Scientist: The residue that catches my eye here is Arg70, a positive charge in a loop of the target, a GNAT-family acetyltransferase from Saccharopolyspora. What does the starting binder, a small helical protein, put against it?

Target sequence: MTITIEPASPDSAPAQRLLQALHTEQIELYGHADPAEAVIAEFTPPHGVFLLAYFEKEPVGCGGIRTFARGVAEVRKMFVRPDQRGSGIGRRILADLEKFAADPELIGAKRIRLETGIRNTSAIGLYDSSGYAAIDSYVPGRTEVNVAREKQIG

Starting binder sequence: DEAEVYYYMNQLNKLLNALDADPNDPKLRARLAELRPKWKEFEAAAEAFLAKLEAMSPEELRKKGFVPGDAMTQVEMLRDYRKEVEELEAQ

The two are predicted to dock like this:
């Protein structure tokens, strides 16, 4: 599979198409969704990054990571188009985000954490098979709808 | 201004992490002292930014891309870094 992954602003047109699709999927799963808009500065190097994955010039997936706390990075905005799932795109994006987080000249994190919807079984499976372990959920007001994961990377 | 806040938070985060390993390294202490004048100017801008976030309704925060608690996590991180710098300067 020929996948190209590159940094992009989350407000760029290809990023917004994917984030709108993520937003729609969240509405379908939970009846509400996080905004498709993003705080751009949180996903700007060296504090964070937003990545787009392309298959033959088509944006097929995205993901972001940001500094969360001292030594801790947080994954956000992971999405792969439904018609492109099962081909390793999400794992590829996650691997690149983990490299960004671990880089001492960028985030320099020792741990990566995230929250995802409790019914997002494909995302949970990705994180569990990528070495993430369950932790208590940490976003206020989300404990009944989210699960949390964490991975040691340094 | 918002990007500037996050940039300085990253620079301070890396410096403080290095100082955890070697708190009396004269090069790291000199770098902290170099940041101090910019930190004072930064503190005023950062507190103004934080005050804006604290005044926003949940709907306003959501429209800017924040999830619940997200803005306060960033606020808390900035205030923690301020306290750590003040503690190091008192040594």
């Amino acid at each position: 599979m020929t996948i190209t992954i590159e940094p992009a602003s989350p407000d760029s047109a290809p990023a917004q198409r994917l984030l709108q699709a993520l937003h729609t999927e969240q509405i379908e799963l939970y009846g509400h969704a996080d905004p498709a808009e993003a705080v751009i500065a949180e996903f700007t190097p060296p504090h964070g990054v937003f990545l787009l994955a392309y298959f033959e010039k088509e944006p097929v997936g995205c993901g972001g990571i940001r500094t969360f706390a001292r030594g801790v990075a947080e994954v956000r905005k992971m999405f792969v188009r439904p018609d492109q799932r099962g081909s390793g795109i999400g794992r590829r994006i996650l691997a690149d985000l983990e490299k960004f987080a671990a880089d001492p000249e960028l985030i320099g994190a020792k741990r990566i954490r995230l929250e995802t919807g409790i019914r997002n079984t494909s995302a949970i499976g990705l994180y569990d098979s990528s070495g993430y372990a369950a932790i208590d959920s940490y976003v206020p007001g989300r404990t009944e709808v989210n699960v949390a994961r964490e991975k040691q990377i340094g | 201004d918002e990007a500037e806040v996050y940039y300085y938070m990253n620079q301070l985060n890396k410096l403080l992490n290095a100082l955890d390993a070697d708190p009396n390294d004269p090069k790291l202490r000199a770098r902290l002292a170099e940041l101090r004048p910019k930190w004072k100017e930064f503190e005023a801008a950062a507190e103004a930014f934080l005050a804006k976030l604290e005044a926003m309704s949940p709907e306003e925060l959501r429209k800017k891309g924040f999830v619940p608690g997200d803005a306060m996590t960033q606020v808390e991180m900035l205030r923690d870094y301020r306290k750590e710098v003040e503690e190091l300067e008192a040594q």

Colleague: Acidic and polar groups, mostly. In the modelled complex, the binder's Asp20 and Glu84 form salt bridges with Arg70, Asn17 hydrogen-bonds to it, and Tyr81 packs against it. Keep in mind that the structures are models and every shift in binding is a computed estimate, not a measurement.

Scientist: Then step one goes straight there. Asp20Phe, near the end of the binder's helix 1, replaces one of those salt-bridge partners. What happens?

Colleague: The swap is predicted to destabilize the complex strongly, so the parent sequence stays as it was. The model no longer settles on a docked arrangement, leaving no new contacts to read. Probably the loss of a negative charge facing Arg70 matters, since phenylalanine can't replace it.

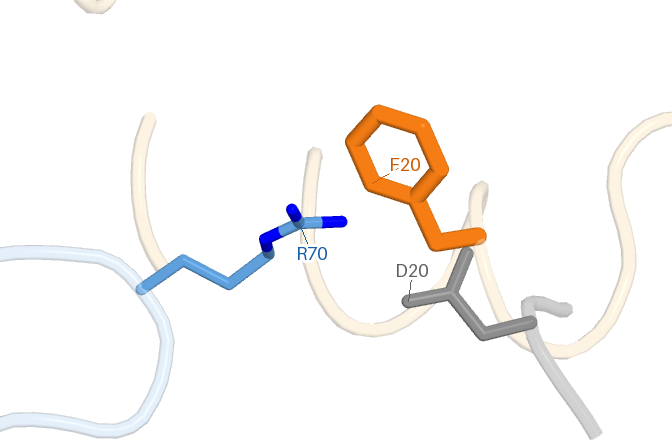
Asp20Phe beside the target's Arg70, with the old side chain in gray, the new one in orange and the target in blue. These views use one predicted model apiece and draw its polar contacts as dashes; the description keeps to bonds found in a majority of the models.

Scientist: Next, two swaps in helix 1: Tyr6Thr and Gln11Met. Tyr6 packs on the target's Ala41, Glu42 and His47 and hydrogen-bonds to Glu42. Gln11 has no steady contact.

Colleague: By the model, this pair is far less likely to bind, and neither swap is kept. Again there is no reliable pose. Threonine is smaller and has no aromatic ring, which may cost packing at Tyr6, but the two swaps can't be separated.

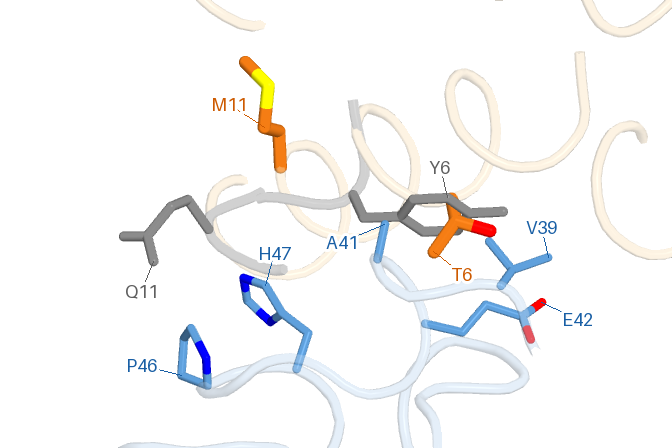
Tyr6Thr and Gln11Met, with the target's Val39, Ala41, Glu42, Pro46 and His47.

Scientist: Lys14Val, also in helix 1? The lysine side chain hydrogen-bonds to the backbone of the target's Glu105.

Colleague: That one is expected to help, and Val14 joins the parent sequence. Valine packs on Glu105, while Asn17 gains a hydrogen bond to the backbone of Ile107. In exchange, Glu2 loses its packing on Ala41, and Asn10 its bond to the backbone of Leu106. A compact nonpolar side chain may simply suit this surface better.

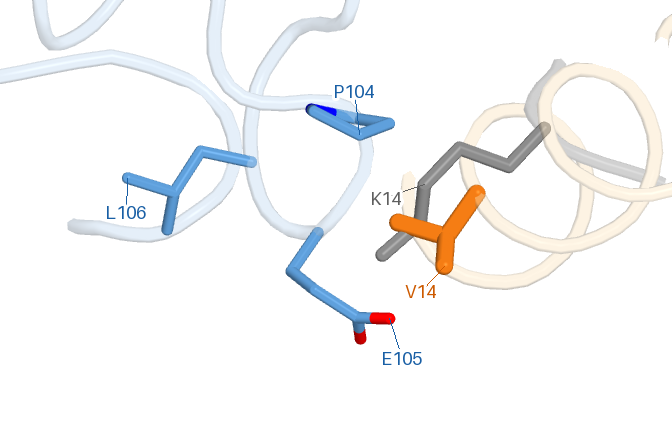
Lys14Val, with the target's Pro104, Glu105 and Leu106.

Scientist: Now Leu16Pro with Arg62Glu. Leu16's backbone hydrogen-bonds to the target's Arg70 from helix 1, and Arg62 packs on Pro35 from helix 3.

Colleague: The model expects this to hurt badly, and the parent sequence is unchanged. No trustworthy docking emerges. Proline tends to disrupt a helix, a likely problem in the middle of helix 1, though Arg62Glu could contribute too.

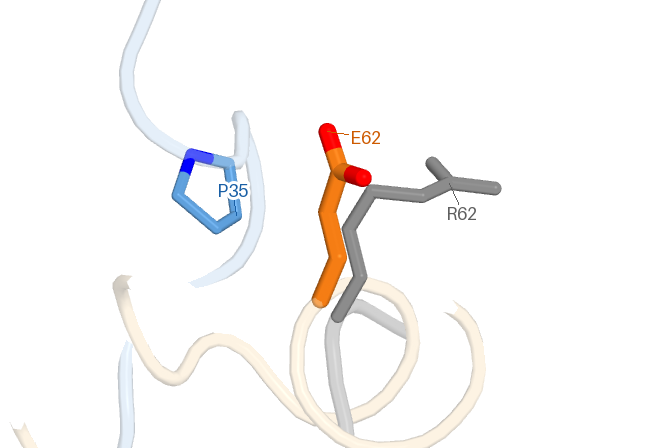
Arg62Glu, with the target's Pro35.

Scientist: A triple next: Met9Phe, Lys63Phe and Tyr81Ser. Met9 in helix 1 only grazes the target's His47, Lys63 in helix 3 only grazes Glu37, and Tyr81 in helix 4 packs on Arg70.

Colleague: Together they are predicted to destabilize the complex by a wide margin, so all three are dropped. The new residues have no dependable position to describe. Serine lacks the tyrosine's aromatic ring, which may leave Arg70 less well covered, but nothing here isolates that swap.

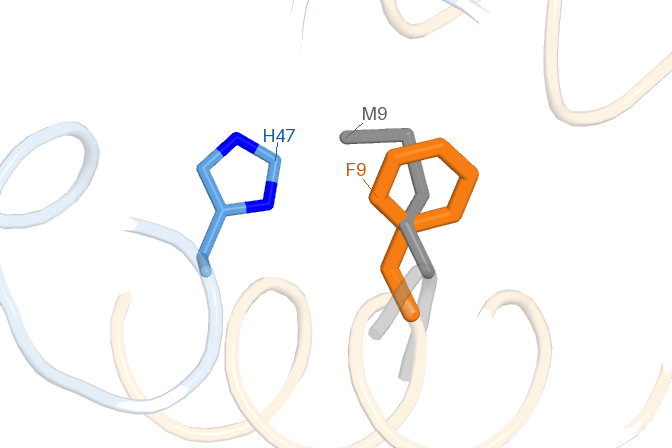
Met9Phe, with the variant laid onto the earlier design's pose, and the target's His47.

Scientist: Asn10Gln looks gentle, since both side chains are amides. In the parent sequence, Asn10 packs on the target's Pro46 and His47 and hydrogen-bonds to the backbone of Pro46.

Colleague: Gentle on paper, yet it is far less likely to bind, by the model, and Asn10 remains. The predicted docking falls apart. With the chemistry nearly unchanged, the extra length is the plainest suspect: there may be little room beside Pro46 and His47.

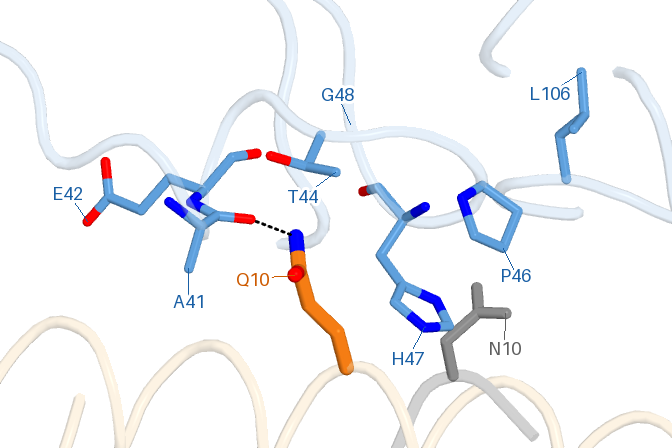
Asn10Gln, with the target's Ala41, Glu42, Thr44, Pro46, His47, Gly48 and Leu106.

Scientist: What about Leu16Val, Pro68Thr and Glu84Ser together? Leu16 still makes its backbone bond to the target's Arg70, Pro68 lightly touches Val139, Pro140 and Arg142, and Glu84 in helix 4 packs on Arg70 and forms a salt bridge with it.

Colleague: This set is expected to hurt a great deal, and none of it is carried forward. No clear pose survives. Serine has no charge to offer Arg70, a reasonable partial explanation, but three swaps at once leave the blame shared.

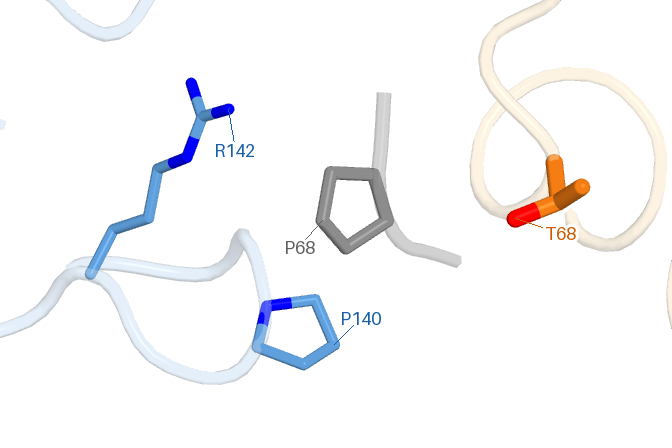
Pro68Thr, with the variant laid onto the earlier design's pose, and the target's Pro140 and Arg142.

Scientist: Glu84 comes up again, this time as Glu84Arg, alongside Asn13Ala and Thr73Phe. Asn13 hydrogen-bonds to the backbone of the target's Ile107, and Thr73 in helix 4 packs on Phe68.

Colleague: The complex is predicted to be strongly destabilized, and the parent sequence stands. The model can't place the variant with confidence. Arginine at 84 would bring a positive charge toward Arg70's own, which probably repels, though the other two swaps may also matter.

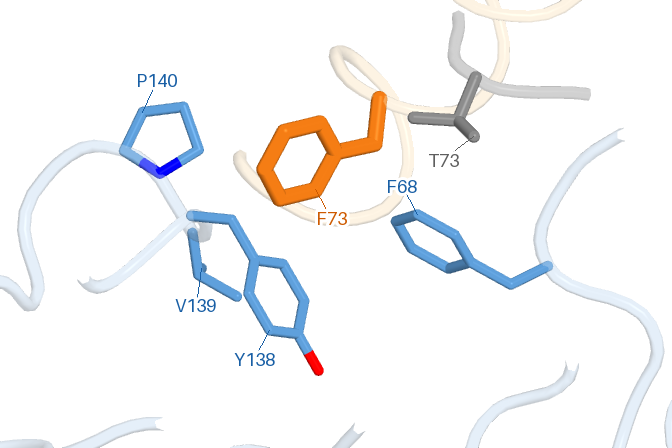
Thr73Phe, with the target's Phe68, Tyr138, Val139 and Pro140.

Scientist: Lys64Thr, in helix 3, is a quieter spot. The lysine only brushes the target's Ala38 and Val39.

Colleague: Here the prediction hardly moves, so Lys64 stays. Threonine makes similarly light contact with Glu37, Ala38 and Val39, and Val67 loses its packing on Arg76. A position that touches so little probably has little influence.

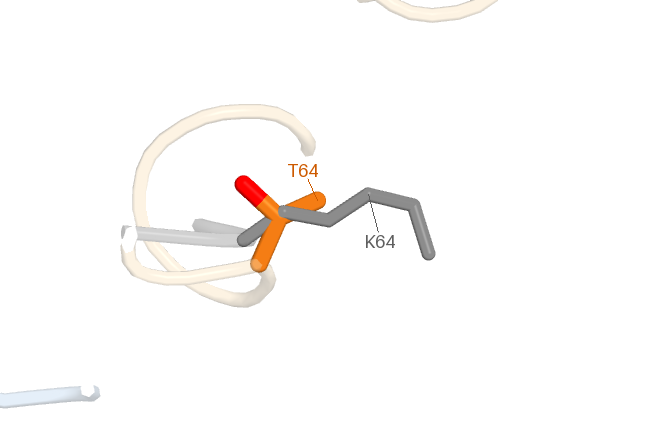
Lys64Thr, where no target residue is close enough to be drawn.

Scientist: Back to position 10, with Asn10Gly, plus Thr73Asn. The old contacts are those we've covered: Asn10 with the target's Pro46 and His47, Thr73 with Phe68.

Colleague: The pair is predicted to stabilize the complex, and both swaps enter the parent sequence. Asn73 hydrogen-bonds to Arg66 and to the backbone of Phe68. Gly10 makes only light contact with Pro46 and His47, while Tyr7 now packs on Pro46; Val67's packing on Arg76 is lost. Asn73's new polar contacts offer a likely reason, but Gly10 may share the credit.

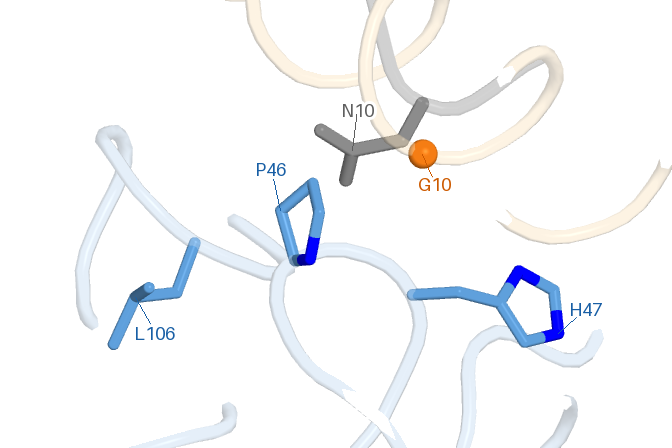
Asn10Gly, with the target's Pro46, His47 and Leu106.

Scientist: Gly10Thr and Asn13Phe, then. Gly10 lightly touches the target's Pro46 and His47, and Asn13 hydrogen-bonds to the backbone of Ile107.

Colleague: By the model, the double swap is much less likely to bind, so Gly10 and Asn13 are retained. No firm pose is available. Both replacements are bulkier, and phenylalanine can't make asparagine's side-chain hydrogen bond, but their effects remain tangled.

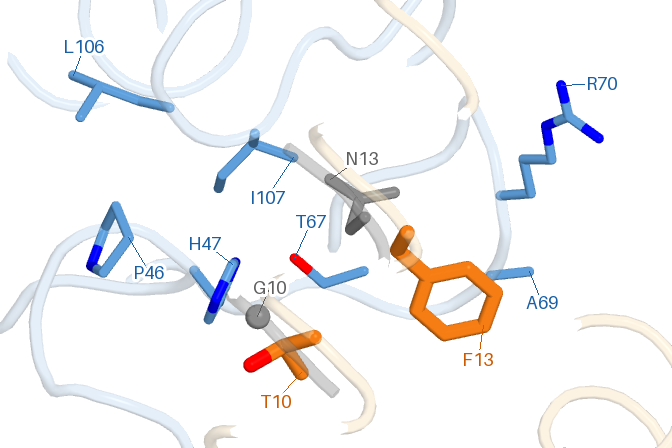
Asn13Phe and Gly10Thr, with the target's Pro46, His47, Thr67, Ala69, Arg70, Leu106 and Ile107.

Scientist: Three more: Ala18Lys in helix 1, and Gly69Ser and Met77Leu in helix 4. Ala18 and Gly69 have no steady contact, whereas Met77 packs on the target's His47, Thr67, Phe68 and Ala69.

Colleague: This combination is expected to help, and all three become part of the parent sequence. Lys18 forms a salt bridge with Glu105, Ser69 lightly touches Val139, and Leu77 packs on just Thr67 and Ala69. Asn13 gains a hydrogen bond to Arg70, while Tyr6 loses packing on Val39. Lys18's pairing of opposite charges is the clearest candidate, though not an isolated cause.

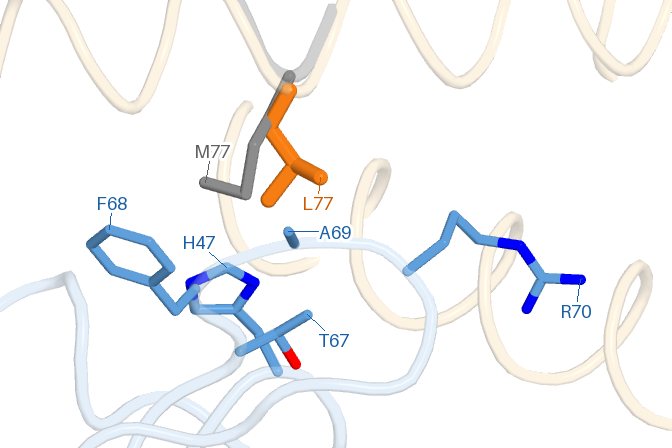
Met77Leu, with the target's His47, Thr67, Phe68, Ala69 and Arg70.

Scientist: How about Ala3Gln, Lys40Arg and Phe42Tyr? Ala3 in helix 1 lightly touches the target's Ala41 and Thr44; the other two, in helix 2, have no steady contact.

Colleague: Little difference is predicted, and the parent sequence keeps its original residues. Gln3 packs on Ala41, but positions 40 and 42 still touch nothing steadily. Two of these swaps are mild and away from the target, which fits the flat result.

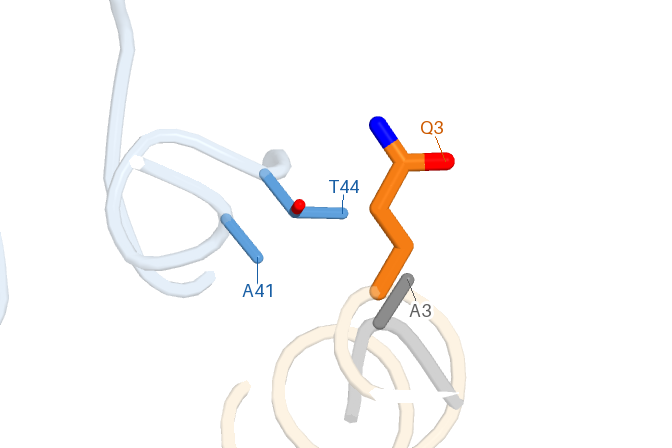
Ala3Gln, with the target's Ala41 and Thr44.

Scientist: Next come Glu2Ile and Leu16Phe, both in helix 1. Glu2 packs on the target's Ala41, and Leu16 now packs on Arg70.

Colleague: The two are predicted to destabilize the complex, so neither is kept. Ile2 makes only light contact with Ala41, and Phe16 still packs on Arg70. Asn13 and Asn17 lose their hydrogen bonds to Arg70, and Leu77 its packing on Thr67. Phe66 does gain packing on Val39, and Gln74 hydrogen bonds to His47 and the backbone of Thr67. Perhaps the larger ring at 16 disturbs the polar contacts nearby.

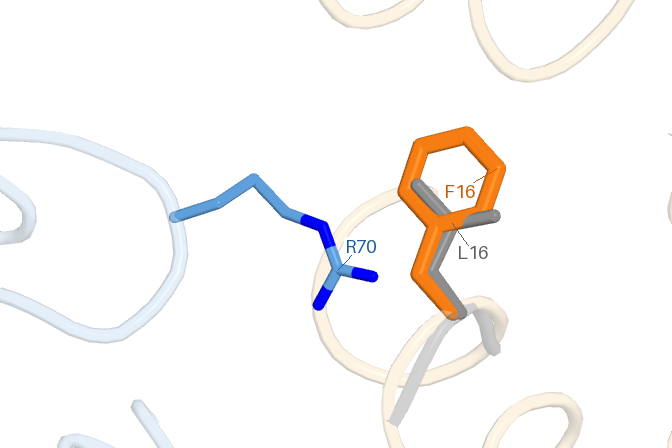
Leu16Phe, from the step that also carries Glu2Ile, with the target's Arg70.

Scientist: Does Leu16Phe alone, on the same parent sequence, tell us more? Leu16 again starts out packed on the target's Arg70.

Colleague: It does: the single swap is also less likely to bind, by the model, and Leu16 stays. Phe16 keeps the packing, but Asn13 loses its hydrogen bond to Arg70. So Leu16Phe is unfavorable without any help from Glu2Ile, plausibly because of its bulk.

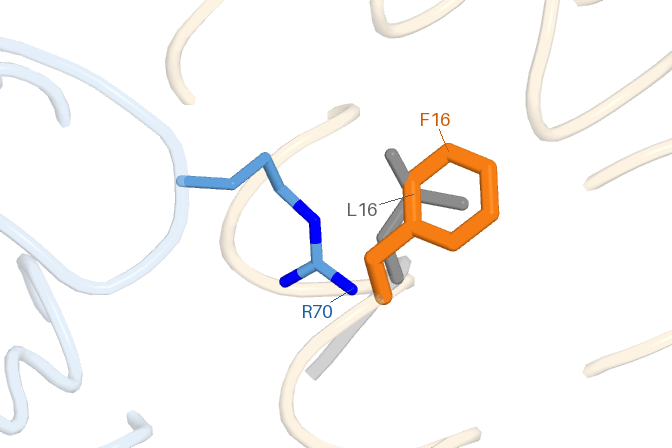
Leu16Phe as a single swap, with the target's Arg70.

Scientist: And Leu16Arg with Asn73Arg? Leu16 packs on the target's Arg70; Asn73 packs on Phe68 and hydrogen-bonds to Arg66 and to the backbone of Phe68.

Colleague: That is expected to hurt severely, and the parent sequence is untouched. Arg16 sits near Arg70 and Arg73 near Arg66, like charges in both places. Arg73 keeps its packing and backbone bond at Phe68, but Asn13 and Asn17 lose their bonds to Arg70. Charge repulsion is the likely reason, with no way to divide it between the two sites.

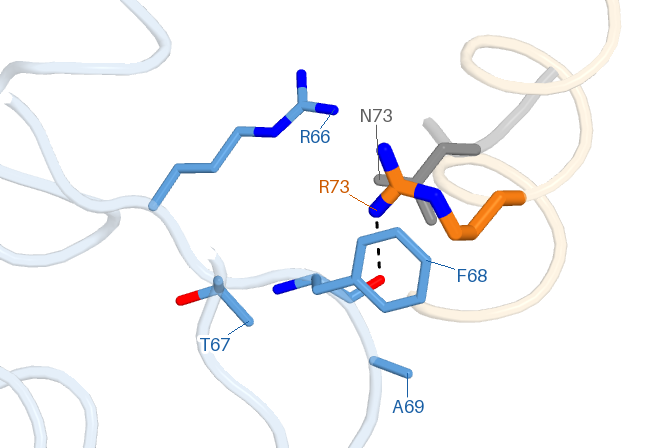
Asn73Arg, with the target's Arg66, Thr67, Phe68 and Ala69.

Scientist: Which sequence comes out on top, then?

Colleague: The parent sequence carrying Asn10Gly, Lys14Val, Ala18Lys, Gly69Ser, Thr73Asn and Met77Leu. It is predicted to bind far better than the starting design, though whether it really binds is unknown.

Best binder sequence: DEAEVYYYMGQLNVLLNKLDADPNDPKLRARLAELRPKWKEFEAAAEAFLAKLEAMSPEELRKKGFVPSDAMNQVELLRDYRKEVEELEAQ

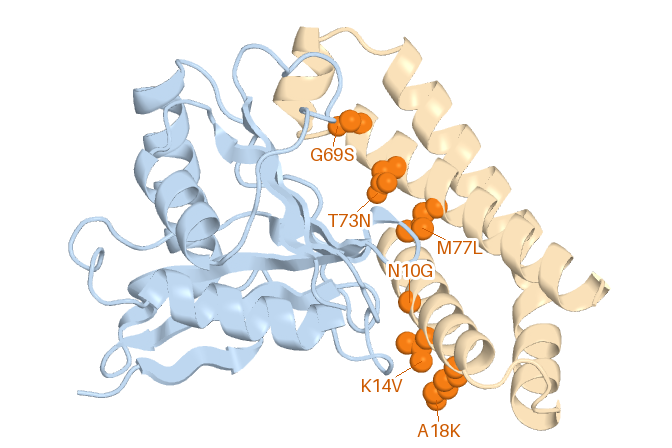
The whole final complex, with the target in pale blue, the binder in pale orange and the side chains that differ from the start as orange spheres.

Scientist: So what does this target want from a binder?

Colleague: The predictions favor negative charge around Arg70, at Asp20 and Glu84, with Asn13 and Asn17 adding hydrogen bonds and Tyr81 packing. Only Asp20 is tested alone there. Leucine is preferred at 16: phenylalanine is worse even by itself, while proline, valine and arginine fail only in combinations. Near Glu105, a small nonpolar residue at 14 is favored, and a positive one at 18 looks promising. Position 10 seems to want something small, since glutamine alone fails there. Asn73 suits Arg66 and Phe68, and Tyr6 appears worth keeping against Ala41, Glu42 and His47, though both rest on combined swaps. What to avoid is added positive charge facing Arg66 or Arg70, and extra bulk at 10 or 16. Positions that barely touch the target, such as 64, offer little to gain.